Scientist: The target is a cupin domain-containing protein from an unclassified Paraburkholderia.

Target sequence: MSESSLQPCRLVRQAESATRGSAFDMSIRELRGGERIEAAAGLAGEEVAAILEGSFSIEAAGEHYRLSSGEAIIIPPGAARAWTCTSATGVLYRVINQGGFAAGEAGAS

Starting antibody Fv, numbered sequentially along each chain: VH: EVQLVESGGGLVQPGGSLRLSCAASGFTVSDYFVHWVRQSPGKGLEWVARIFPGFGLIRYADSVKGRFTISADTSKNTAYLQMNSLRAEDTAIYYCSRGDFFLPSALAYWGQGTLVTVSS VL: DIQMTQSPILLSASVGDRVTITCRASQDIDSTLAWYQQRTNGSPRLLIYSASNLQSGVPSRFSGSRSGTDFTLTISSLQPEDEADYYCQQYEDYPLTFGAGTKVEIK

Colleague: Structures and outcomes alike are computed rather than measured, with each replacement's effect inferred from the predicted interface.

Scientist: Light-chain T32, in CDR-L1, only grazes target S68 and S69. What does T32I do?

Colleague: It is predicted to destabilize the complex severely compared with the starting design. No reliable placement of the antibody emerges, so there are no new contacts to read. Perhaps a larger, nonpolar side chain fits poorly beside these serines.

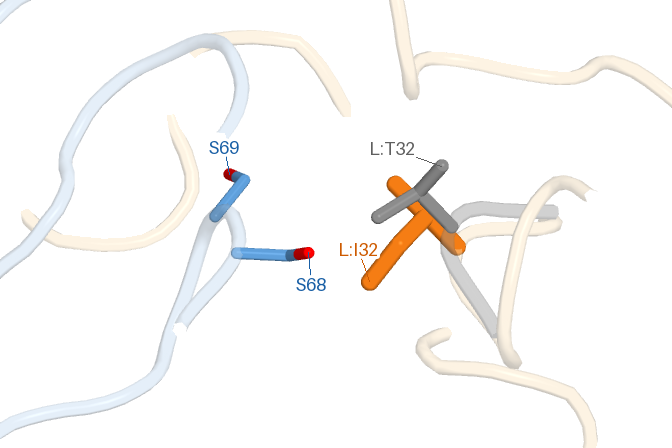
Light-chain T32I beside target S68 and S69, with the old side chain gray, the new one orange and target residues blue. Only one of the repeated predictions is pictured each time, with dashes for its possible hydrogen bonds; the text goes by what most predictions agree on, which may be fewer bonds.

Scientist: Light-chain Y91, in CDR-L3, rests against target S69. How does Y91N fare?

Colleague: It ranks lower than the starting design. Asparagine hardly reaches S69, which suggests that the ring supplies useful packing. Heavy-chain L57 and L103 pick up target A15 and S69, respectively, while heavy-chain F55 loses target S17.

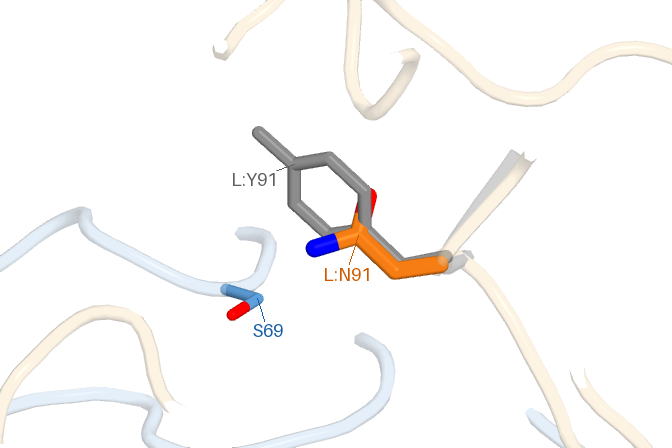
Light-chain Y91N with target S69.

Scientist: Heavy-chain L107, in CDR-H3, has no consistent contact with the target. What about L107F?

Colleague: Predicted affinity increases, and this variant becomes the running best. The phenylalanine has no lasting target contact either, but heavy-chain F33 now packs against target L52. The larger side chain may help position neighboring loops, though the contacts don't establish that.

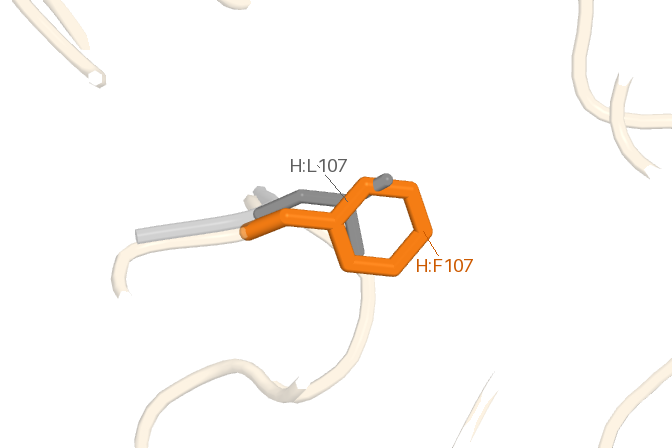
Heavy-chain L107F, with no target residue close enough to be drawn.

Scientist: With that carried forward, heavy-chain F55 in CDR-H2 lies against target V12, E16 and I28. What happens with F55K?

Colleague: The variant ranks far worse, and its binding arrangement is uncertain. Lysine could in principle pair with E16, but it probably serves poorly as a cover for the nonpolar V12 and I28.

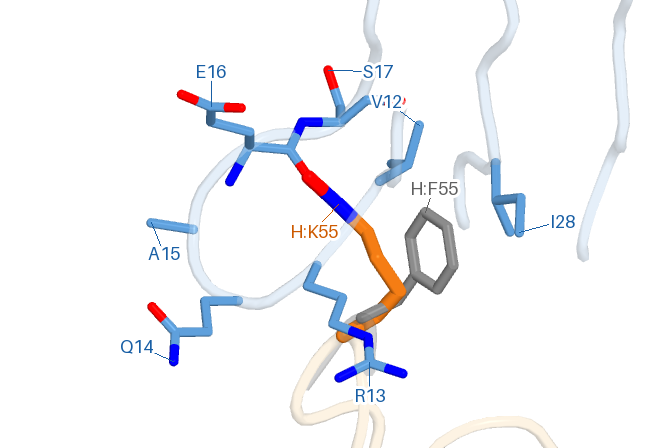
Heavy-chain F55K near target V12, E16, S17 and I28.

Scientist: Light-chain D93, in CDR-L3, touches target S87 and A88 and hydrogen-bonds to the A88 backbone. How does D93Y compare?

Colleague: It is predicted to be strongly deleterious. The modelled complex is too uncertain to interpret, but a bulky ring may be unable to sit where the short aspartate meets this target loop.

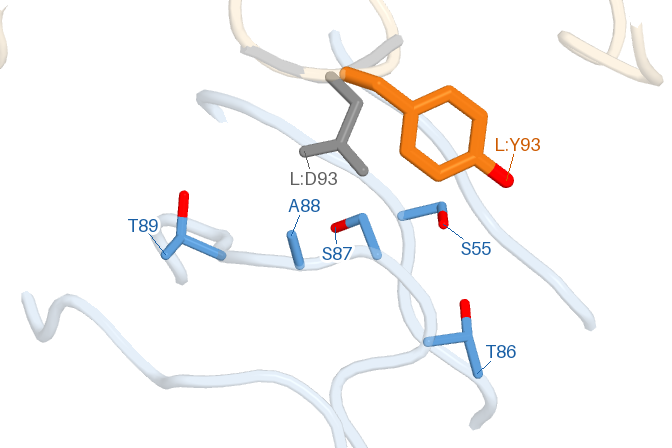
Light-chain D93Y beside target S87, A88 and T89.

Scientist: Heavy-chain F33, in CDR-H1, packs against target L52, E53 and V91. What does adding a hydroxyl through F33Y do?

Colleague: Predicted affinity decreases sharply. Tyrosine still packs against E53 and adds a hydrogen bond to it, but loses L52 and V91. Packing also disappears between heavy-chain F55 and target E16, and between light-chain D93 and target S87 and A88. Accommodating the hydroxyl may pull the ring from its nonpolar partners and shift the wider interface.

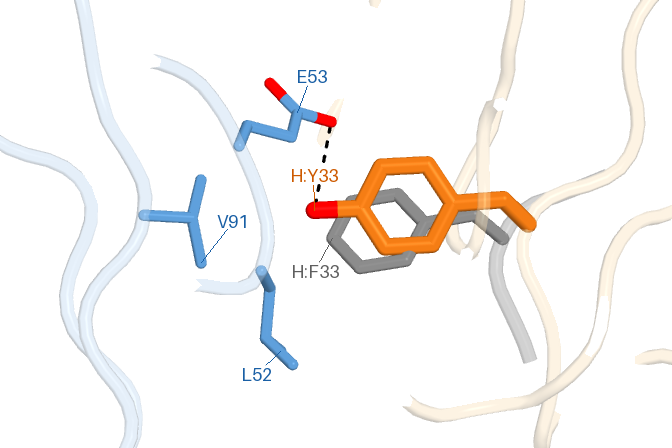
Heavy-chain F33Y with target L52, E53 and V91.

Scientist: Heavy-chain S105, in CDR-H3, just brushes target E53. What is predicted for S105K?

Colleague: It ranks far below the running best, with no dependable bound structure. A nearby opposite charge is apparently not enough. E53 already engages heavy-chain R50 and light-chain Y94, so a long lysine may crowd an occupied site.

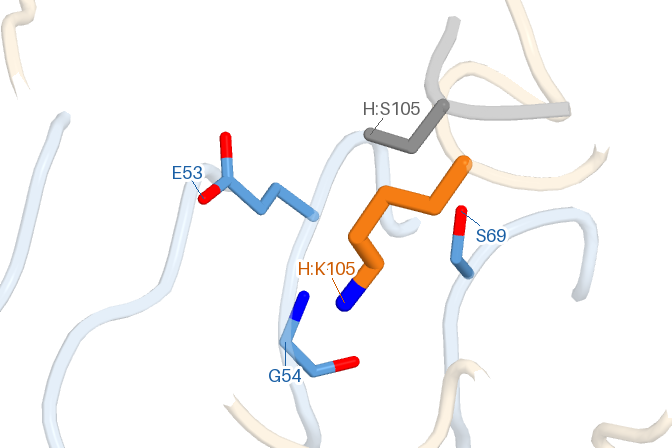
Heavy-chain S105K near target E53, G54 and S69.

Scientist: Heavy-chain R50, in CDR-H2, forms salt bridges with target E30 and E53. And R50K?

Colleague: That replacement is predicted to destabilize the complex greatly. Lysine keeps only the bridge to E53, while heavy-chain F33 loses target L52 and heavy-chain L57 loses target V91. Arginine's broad guanidinium group can probably span both glutamates in a way that lysine's single amine cannot.

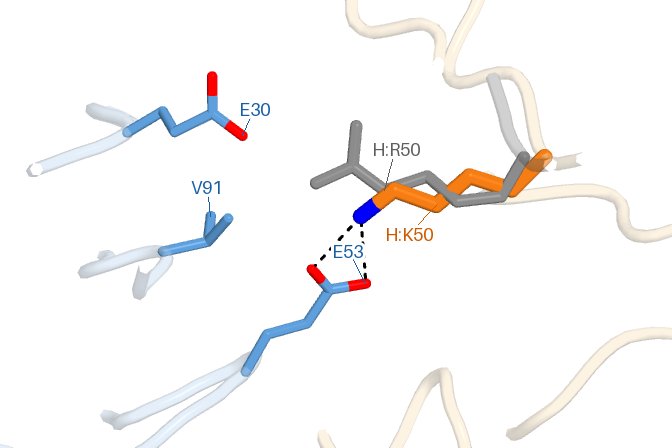
Heavy-chain R50K with target E30, E53 and V91.

Scientist: Heavy-chain F102, in CDR-H3, sits on target A50, L52 and Y93. How does F102M turn out?

Colleague: It ranks worse. Methionine retains only A50, and heavy-chain F55 also loses target E16. Both side chains are hydrophobic, so shape is the likely difference: a flat ring covers more of these target strands than a thin, flexible chain.

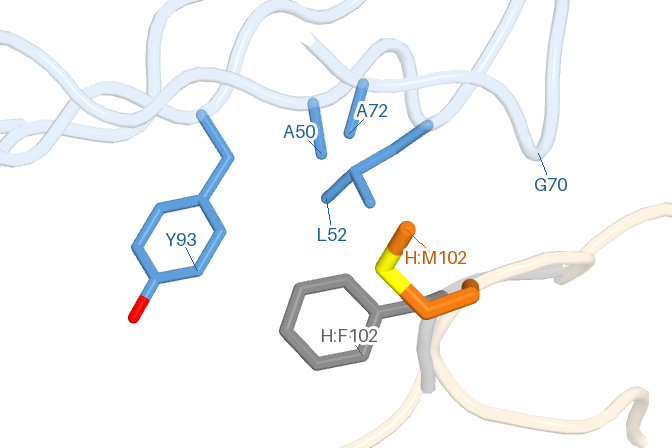
Heavy-chain F102M against target A50, L52 and Y93.

Scientist: Back at light-chain D93, with its packing against target S87 and A88 and its bond to the A88 backbone, what does D93T do?

Colleague: Predicted affinity decreases. Threonine only skims those residues, and the hydrogen bond is gone. Together with the tyrosine result, this suggests that the loop suits aspartate's particular reach and hydrogen-bonding geometry.

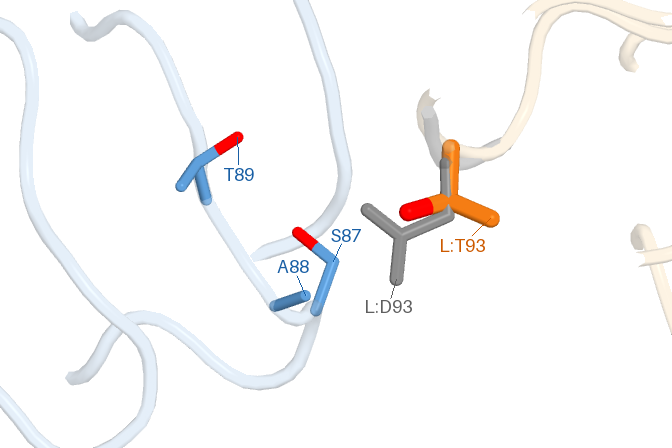
Light-chain D93T beside target S87, A88 and T89.

Scientist: Heavy-chain P104, in CDR-H3, leans on target L52. What comes of P104Y?

Colleague: It is predicted to be highly deleterious, and the antibody finds no well-defined position on the target. Proline is compact and restricts the backbone, so tyrosine could both crowd the surface and change the loop's shape.

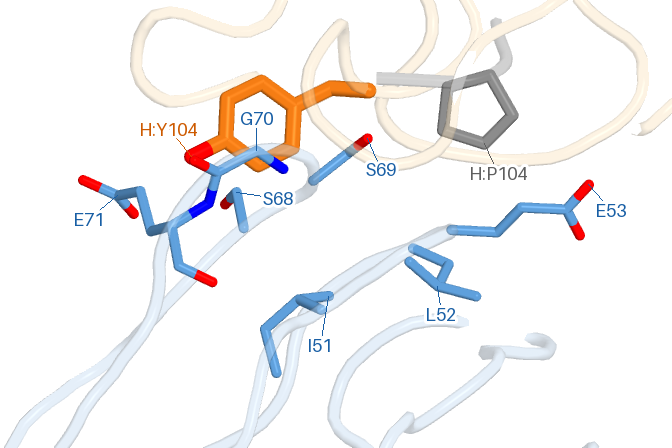
Heavy-chain P104Y laid onto the earlier design's pose, near target L52, E53, S69 and G70.

Scientist: Light-chain E92, in CDR-L3, hydrogen-bonds to target S55 and S68 and forms a salt bridge with target R66. Where does E92L rank?

Colleague: It ranks higher and joins heavy-chain L107F in the running best. Leucine gives up those polar contacts and settles against target G54. Light-chain D30 now pairs with R66 and no longer sits near the like charge of target E71. Glycine leaves backbone exposed for a nonpolar group to cover, so the gain may come from that packing, the rearranged charges, or both.

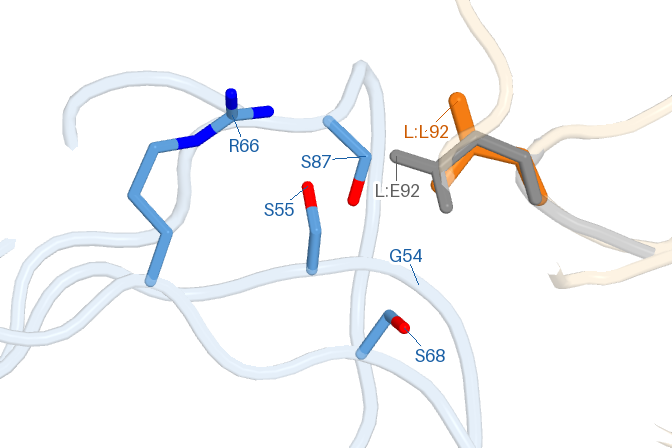
Light-chain E92L with target G54, S55, R66 and S68.

Scientist: In this running best, heavy-chain F55 contacts target V12, S17 and I28. What about F55L?

Colleague: It is predicted to be neutral, and phenylalanine stays. Leucine keeps V12 and I28 but not S17, while heavy-chain L57 loses target V91. Set beside the lysine variant, this suggests that the position needs hydrophobic bulk but can do without a ring.

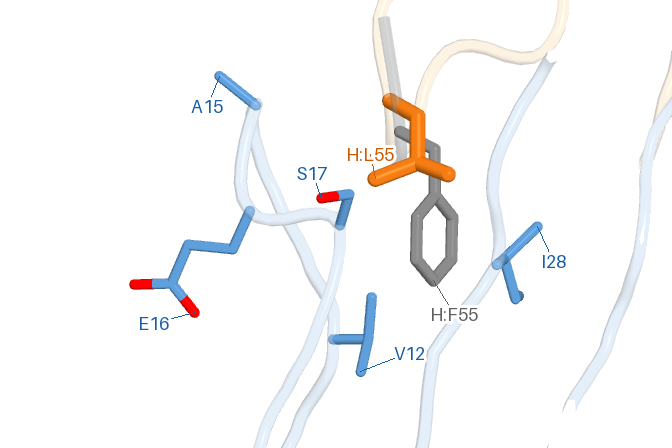
Heavy-chain F55L near target V12, S17 and I28.

Scientist: Heavy-chain R59, in CDR-H2, makes a salt bridge with target E30, and both packs against and hydrogen-bonds to target T89. How does R59G do?

Colleague: The variant ranks lower. Glycine holds none of those contacts, and light-chain L92 comes away from target G54. Losing arginine's reach and charge is the likely cause, possibly along with a more flexible backbone.

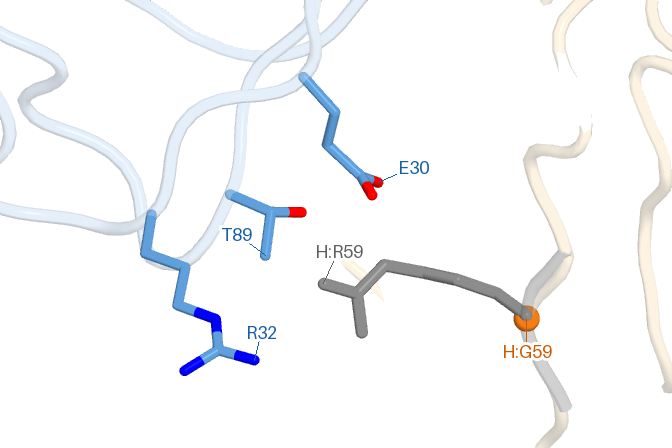
Heavy-chain R59G with target E30, R32 and T89.

Scientist: Heavy-chain F33 still rests on target L52, E53 and V91. What does F33H give?

Colleague: A large decrease in predicted affinity. Like tyrosine, histidine packs against E53 and hydrogen-bonds to it while losing L52 and V91. Heavy-chain F101 also loses target L52. Both variants suggest that an extra polar bond here cannot repay the lost nonpolar packing.

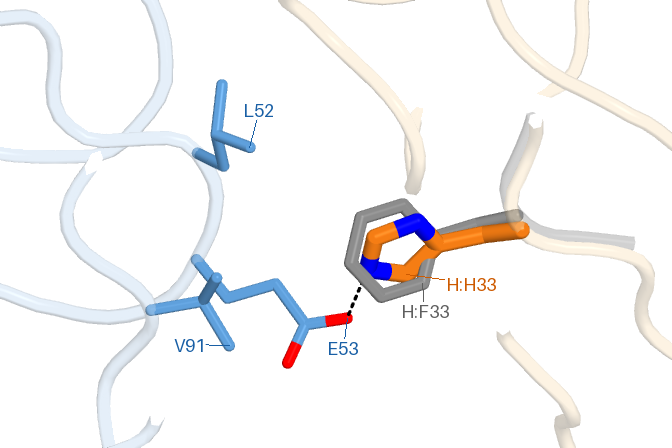
Heavy-chain F33H beside target L52, E53 and V91.

Scientist: Heavy-chain F52, in CDR-H2, covers target I28. What is the effect of F52A?

Colleague: It ranks far worse than the running best. Alanine makes no sustained target contact. Heavy-chain F55 also loses target V12 and S17, and light-chain L92 loses target G54. The ring probably supports its neighbors as well as burying I28.

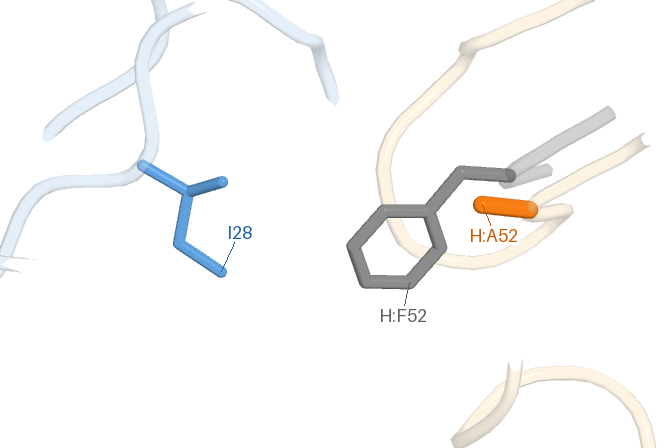
Heavy-chain F52A with target I28.

Scientist: Which design is best overall?

Colleague: The one carrying heavy-chain L107F/light-chain E92L. It ranks far better than the starting design, and its interface is predicted with confidence.

Final sequence: VH: EVQLVESGGGLVQPGGSLRLSCAASGFTVSDYFVHWVRQSPGKGLEWVARIFPGFGLIRYADSVKGRFTISADTSKNTAYLQMNSLRAEDTAIYYCSRGDFFLPSAFAYWGQGTLVTVSS VL: DIQMTQSPILLSASVGDRVTITCRASQDIDSTLAWYQQRTNGSPRLLIYSASNLQSGVPSRFSGSRSGTDFTLTISSLQPEDEADYYCQQYLDYPLTFGAGTKVEIK

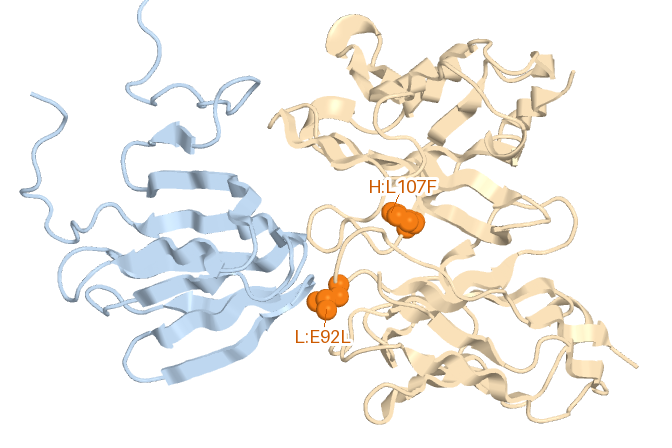
The whole final complex, with the target pale blue, the binder pale orange, and heavy-chain F107 and light-chain L92 as orange spheres.

Scientist: What does this target want from a binder?

Colleague: The predictions favor close nonpolar packing on its strands. Heavy-chain F33, F101, F102 and P104 gather around target L52, with phenylalanine preferred at 33 and 102 and compact proline at 104 over the alternatives tried. Target I28 is covered by the heavy-chain F52 ring and, along with target V12, by phenylalanine or leucine at heavy-chain 55.

They also favor polar contacts with the appropriate reach: heavy-chain R50 spanning target E30 and E53, heavy-chain R59 meeting target E30 and T89, and light-chain D93 bonding to the target A88 backbone. Light-chain Y91 supplies a ring against target S69. Leucine is favored at light-chain 92 beside target G54, with light-chain D30 pairing with target R66, and phenylalanine at heavy-chain 107 appears to help indirectly.

The predictions argue against polar rings at heavy-chain 33, lysine at heavy-chain 50, 55 or 105, and trimming heavy-chain 52 or 59 or light-chain 91. They also disfavor the bulkier side chains tried at light-chain 32 and 93 and heavy-chain 104. Around target E53 especially, keeping the existing fit appears to matter more than adding another charge or hydrogen bond.